# Fitting a nanobody to a helix and strand surface of acylphosphatase

A surface where a helix lies against β-strands poses a mixed chemical problem. Nonpolar side chains favor being covered, charged ones need water or a counter-charge, and any exposed backbone needs hydrogen-bond partners in the right geometry. Here that surface belongs to an acylphosphatase from Lactobacillaceae, and the binder is a 126-residue nanobody. Every structure and outcome below is a prediction, and none comes from a binding measurement.

Target sequence: MLNYLILVSGRVQGVGFRYFTWQLAKDAGLMGTVRNLDDGRVEIVAQGPAKALRQFLFSIKAGPSPYAKVTKVQVKEQNLADFSSFEITN

Starting nanobody: EVQLVESGGGLVQPGGSLRLSCAASGRTDSVYTMAWFRQAPGQEREFVAGIILIFGNTLYADSVRGRFTNSRDNSKNTLYLQMNSLRAEDTAVYYCAAGRSFDYPLSFRASDLDYWGQGTLVTVSS

This is the structural model for those sequences.
């Protein structure tokens, strides 16, 4: 079980990116959150098995469509947290 | 919880080749980057080559581009550095390093790497 803070830069707000992230996380059995940041980035906290997280990160980098463009991904491991679901939090 | 063991260093003449190996063990599932750094006597440790494991992107220092090649064997959790056309200035202790965080596009700073091997000496001398 690992926990990653993931910061995604690019054309990622207002393009369905949070919904894409939520669906991908649920399908992978990951817990955590996704939200828009005031600086235009998307913040994801994802917790789960290492293999699921690696596959999740690959899909996040690829993005959901030609209109969502990921230009930077920053990933940092965090301590495990108490989650019961994966939620969009704003 | 990740251990890195380098091997393959030695004495070689200018123009020769060596292949370094870095075997990773322990909780390697949490390793997203691996890199080679080197340190010559009286010098700061410098970046040589690195890779983001899940994306396959590689980066090389300008001083080694075209002469050194990273490759890996995922089945053995091993990173290789093929060093060709060696020069006296390549003499250094070579360190393998691994990180649990990364930026894409890729940059490598020693301070961002979480795990380090003990190093293997490469001497290029006639």

Residues are numbered sequentially along each chain, with no antibody numbering scheme. Each mutant is made from the incumbent, the best design so far, and compared with it. The first incumbent is the starting nanobody, which the prediction cannot place reliably on the target.

## 1. I54→N

This edit exchanges a branched hydrocarbon in the binder's CDR2 for a polar amide. With no dependable pose, I54 has no assignable contacts. The mutant is inferior by the score, and the start remains the incumbent. Its placement is also uncertain, so no particular interaction can be blamed.

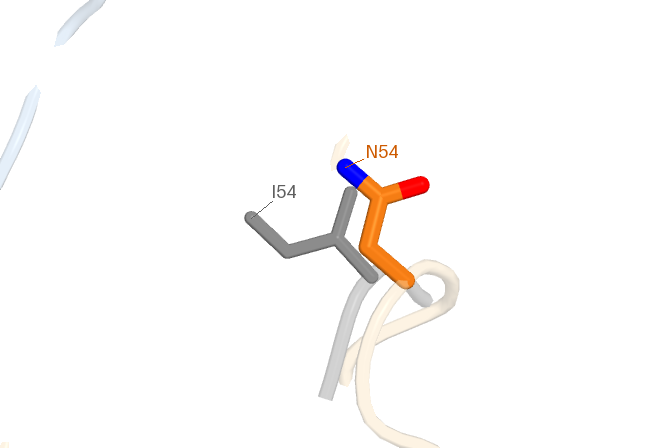
I54→N, with the old binder laid onto the new pose, shows the old side chain in gray and the new in orange, while target residues, blue in close-ups, are too distant to be drawn. Throughout, dashed lines are the polar contacts of just the one model drawn; only those that persist from model to model count as bonds in the text.

## 2. P105→Y

Binder P105 restrains the CDR3 backbone and has no known target partners. Replacing it with tyrosine is predicted to impair binding, and the edit is dropped. The added aromatic ring yields no convincing pose, leaving the cause unresolved.

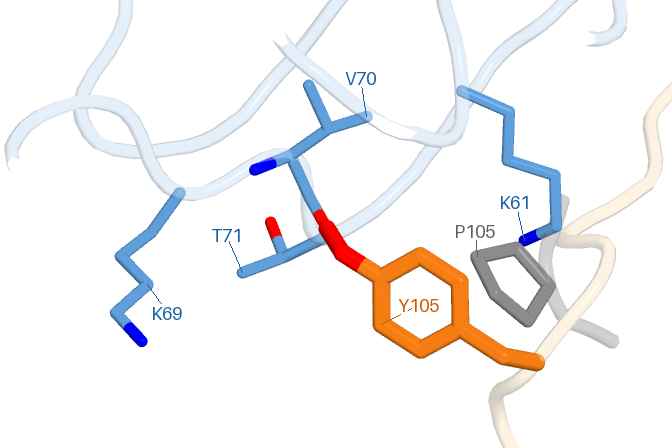
P105→Y, with the old binder laid onto the new pose, is shown with target K61, K69, V70 and T71.

## 3. Y32→W

In the binder's CDR1, Y32 likewise lacks defined contacts, and the edit enlarges its ring system. The mutant is superior by the score and becomes the incumbent. A credible pose now emerges, in which W32 hydrogen-bonds to target Y4 and packs against Y4, R54 and L57. The broad indole probably helps by covering nonpolar surface between strand and helix.

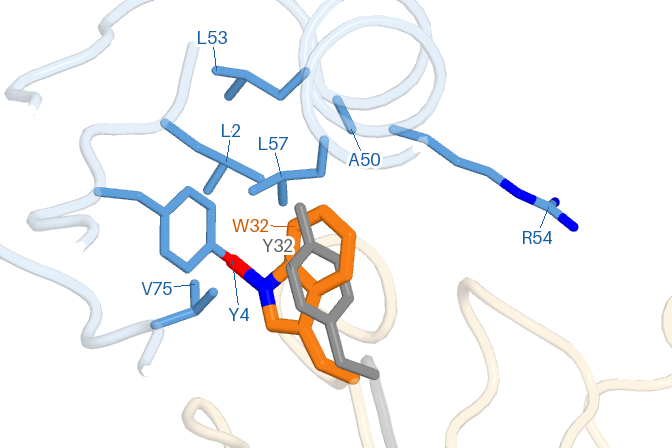
Y32→W is shown among target residues including Y4, R54 and L57.

## 4. F102→Y/D103→Y

Two neighbors in the binder's CDR3 become tyrosine. F102 rests on target V75 and shares a backbone hydrogen bond with it, while D103 only grazes target V73 and Q74. Together the edits are predicted to impair binding, and neither is kept. The pose becomes unreliable. The added bulk may disturb the loop's fit against the strand, but this mutant cannot separate the two edits.

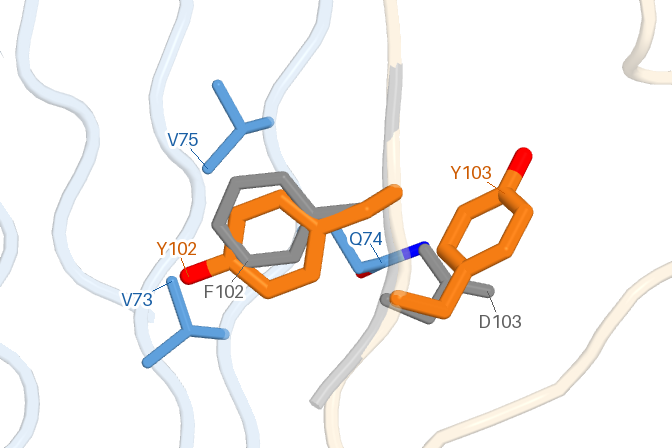
F102→Y/D103→Y is shown with target V73, Q74 and V75.

## 5. S30→K

Binder S30, in CDR1, makes only glancing contact with target L2, Y4 and E77. The lysine mutant is predicted to improve binding and takes over as incumbent. K30 packs on target L2 and forms a salt bridge with E77, while binder R100 loses its packing on E77. Lysine plausibly suits this spot because its hydrocarbon stem can lie on a leucine while its charged tip reaches a carboxylate.

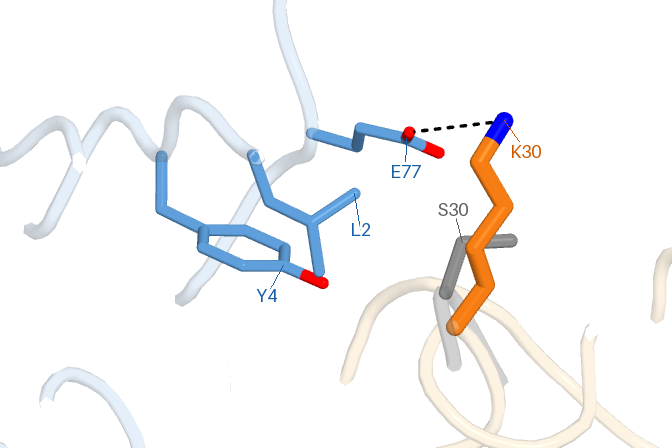
S30→K is shown with target L2, Y4 and E77.

## 6. S107→N

This edit swaps one small polar residue for another in CDR3, where binder S107 has no persistent contact with the target. The score is essentially unchanged, and the incumbent keeps its serine. N107 finds no lasting partner either, which likely explains the indifference.

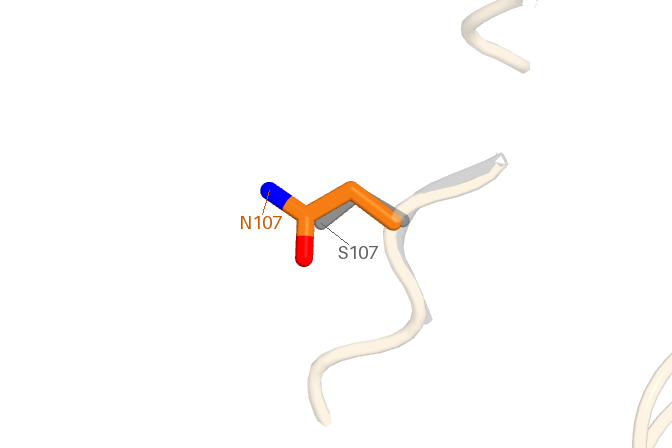
S107→N is shown with no target residue near enough to draw.

## 7. F55→M

Binder F55, in CDR2, lies against L57, F58 and K61 of the target helix. With methionine there, the mutant is far inferior by the score and is discarded. It no longer has a trustworthy pose. Both residues are hydrophobic, so the loss suggests that the helix favors the flat, rigid face of a ring over a narrow, flexible chain.

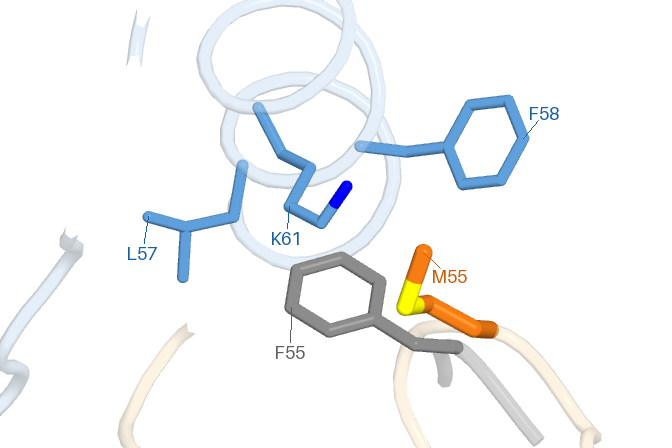
F55→M is shown with target L57, F58 and K61.

## 8. D103→S

The edit shortens binder D103 and removes its charge, at a position that just brushes target V73 and Q74. Binding is predicted to be impaired, so aspartate stays. S103 makes the same faint contacts, which therefore do not explain the result. The carboxylate might support the loop's shape or interact at longer range with the target's lysines.

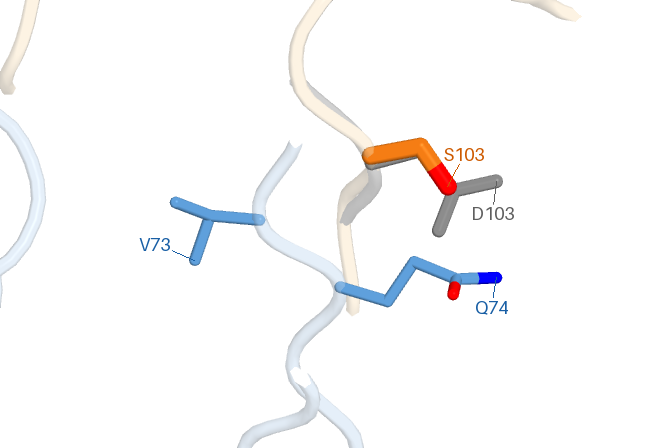
D103→S is shown with target V73 and Q74.

## 9. W32→K

Binder W32 hydrogen-bonds to target Y4 and covers Y4, R54 and L57. Putting lysine in its place is predicted to impair binding severely, and the incumbent stands. No reliable pose survives. A likely reason is that lysine brings a positive charge onto a largely nonpolar patch, beside the target's already positive R54.

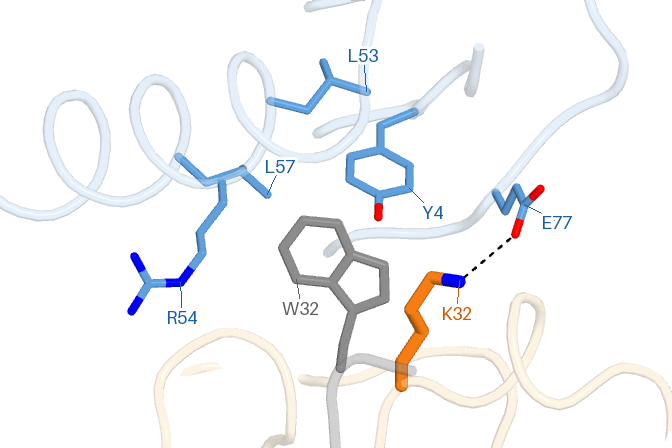
W32→K is shown among target residues including Y4, R54 and L57.

## 10. D103→L

Binder D103, in light contact with target V73 and Q74, now gives way to a nonpolar residue of similar shape. This mutant is inferior by the score and is set aside. L103 does pack on target Q74, so a closer contact need not make a better design. Serine and leucine both lack the negative charge, which may be their shared shortcoming.

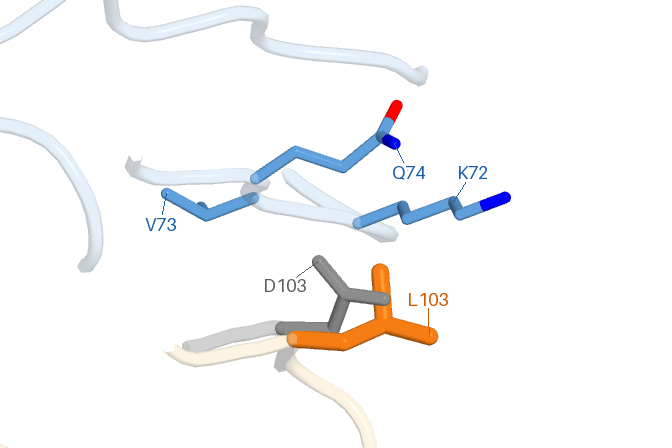
D103→L is shown with target K72, V73 and Q74.

## 11. S101→Y

Binder S101, in CDR3, skims V75, K76 and E77 along the target strand. Tyrosine brings a large predicted impairment of binding and is not retained. The prediction can no longer settle on a pose. Since neighboring F102 pairs with the target backbone, a bulky ring here may keep the two chains from approaching closely enough.

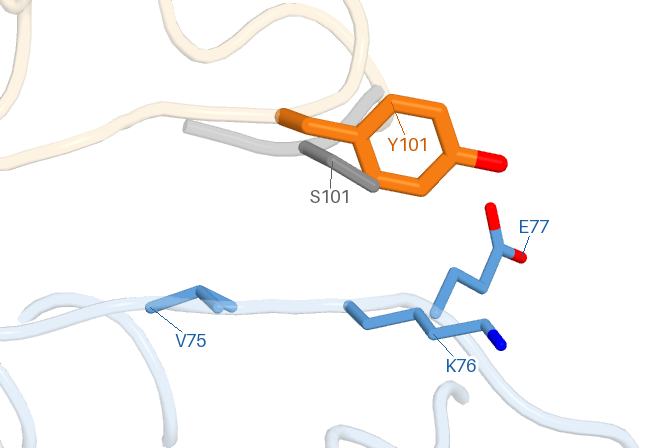
S101→Y is shown with target V75, K76 and E77.

## 12. I54→L/L106→P

Binder I54 packs on target R54, whereas binder L106, in CDR3, has no sustained target contact. The double mutant is far superior by the score, and both edits pass into the new incumbent. L54 keeps the contact with target R54 and adds L57 and F58, while P106 stays off the interface. Leucine branches farther from the backbone than isoleucine and may fit the helix better, and proline may stiffen CDR3 in a useful shape. Neither edit is tested alone, so the credit cannot be divided.

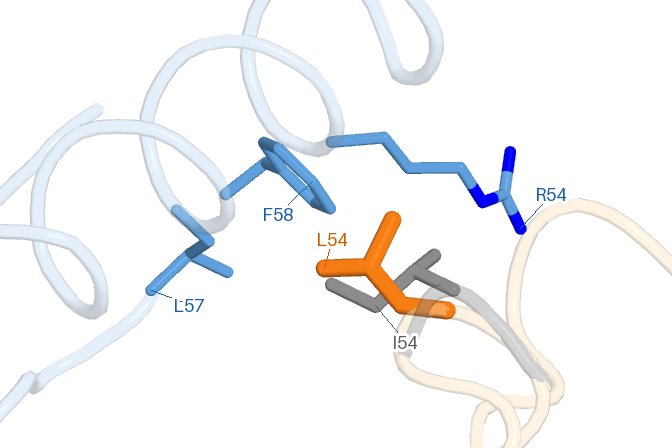
I54→L is shown with target R54, L57 and F58.

## 13. F102→Y

This time binder F102, which packs on target V75 and hydrogen-bonds to its backbone, is edited alone. The added hydroxyl is predicted to impair binding, so phenylalanine remains. Y102 preserves both interactions, and the contacts offer no explanation. One possibility is that the hydroxyl sits in nonpolar surroundings with no partner to replace water.

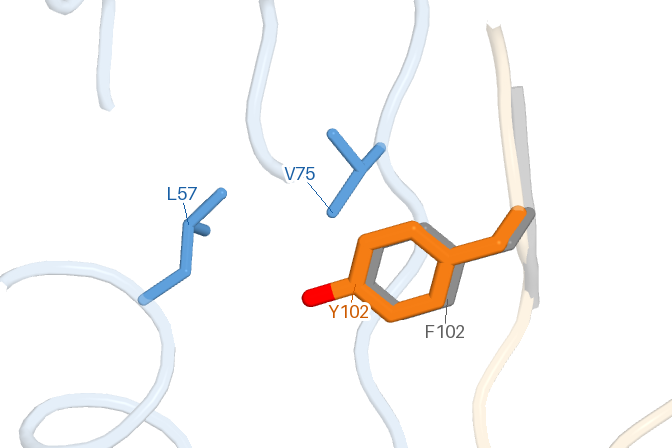
F102→Y is shown with target L57 and V75.

## 14. W32→L

The edit puts a smaller, purely aliphatic residue in place of binder W32, which still hydrogen-bonds to target Y4 and packs on Y4, R54 and L57. A large improvement in binding is predicted, making this mutant the incumbent.

L32 packs only on target Y4, but its neighbors readjust. Binder L54 gains packing on Y4 and a backbone hydrogen bond to target R54, and binder F55 picks up target L57, which L54 releases. Binder D29 loses a backbone hydrogen bond to target R54, and binder K30 leaves target L2. The smaller residue may let CDR2 seat better while keeping the patch nonpolar, as lysine would not. This gain is seen with L54 and P106 present and might depend on them.

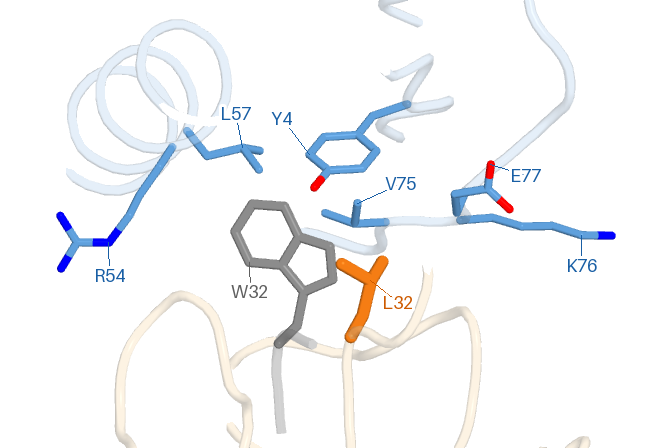
W32→L is shown among target residues including Y4, R54, L57 and V75.

## 15. Y104→V

Binder Y104, in CDR3, lies against target K61 and forms a backbone hydrogen bond with target V73. By the score, the valine mutant is inferior, and tyrosine is retained. V104 keeps both interactions, so the cause is not evident from the contacts. A short side chain may simply cover less of the lysine than a ring does.

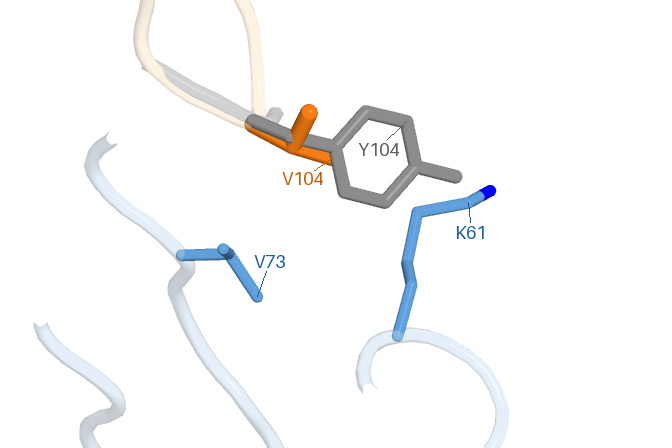
Y104→V is shown with target K61 and V73.

## 16. K30→G

Binder K30 packs on target E77 and forms a salt bridge with it, and glycine removes the side chain entirely. The mutant is far inferior by the score, so lysine stays. G30 hardly reaches E77, and binder L54 loses its backbone hydrogen bond to target R54. The missing charge pair is the likely cause, consistent with lysine's advantage over serine, though glycine may also loosen CDR1.

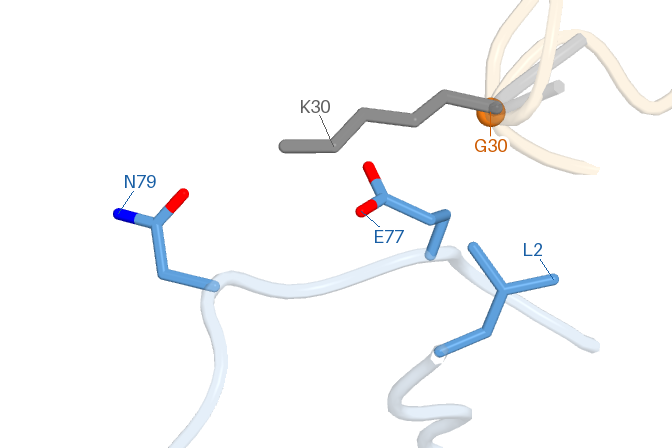
K30→G is shown with target L2, E77 and N79.

## The resulting design and what the target favors

The best design is mutant 14, which carries S30→K/Y32→L/I54→L/L106→P relative to the start. It is far superior to the start by the score, and its interface is predicted with confidence.

Final nanobody: EVQLVESGGGLVQPGGSLRLSCAASGRTDKVLTMAWFRQAPGQEREFVAGIILLFGNTLYADSVRGRFTNSRDNSKNTLYLQMNSLRAEDTAVYYCAAGRSFDYPPSFRASDLDYWGQGTLVTVSS

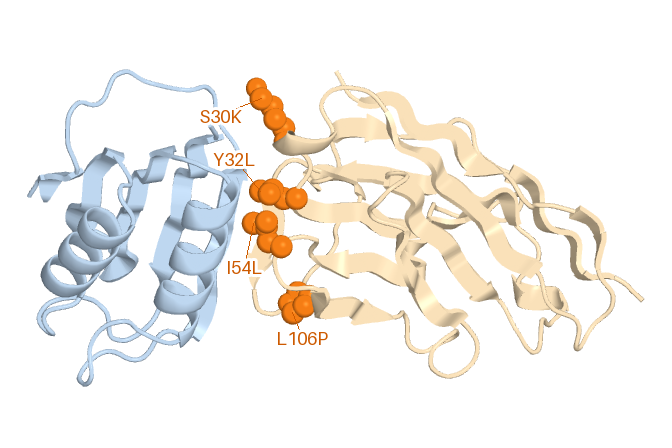
The final complex is shown with the target in pale blue, the binder in pale orange and the side chains that differ from the start as orange spheres.

Over the target helix and nearby Y4, the predictions favor well-fitted nonpolar side chains. Binder L32 covers target Y4, binder L54 meets target Y4 and R54, and aromatic binder F55 spans target L57, F58 and K61. Leucine at binder position 54 is supported only together with proline at 106.

Along the target strand, they favor a CDR3 that pairs backbone to backbone, with binder R100, F102 and Y104 bonding to target E77, V75 and V73, respectively. Phenylalanine is preferred at 102 and tyrosine at 104. Between these, small binder S101 rests on target K76 and acidic binder D103 on target K72. Target E77 favors positive partners, forming salt bridges with binder K30 and R100.

In the binder, the predictions argue against lysine at 32, methionine at 55, a bulky ring at 101, an added hydroxyl at 102, valine at 104, and removing the charge at 30 or 103. They also warn against choosing a side chain for its own contacts alone, since at position 32 compact leucine touches less than tryptophan and gives much better predicted binding.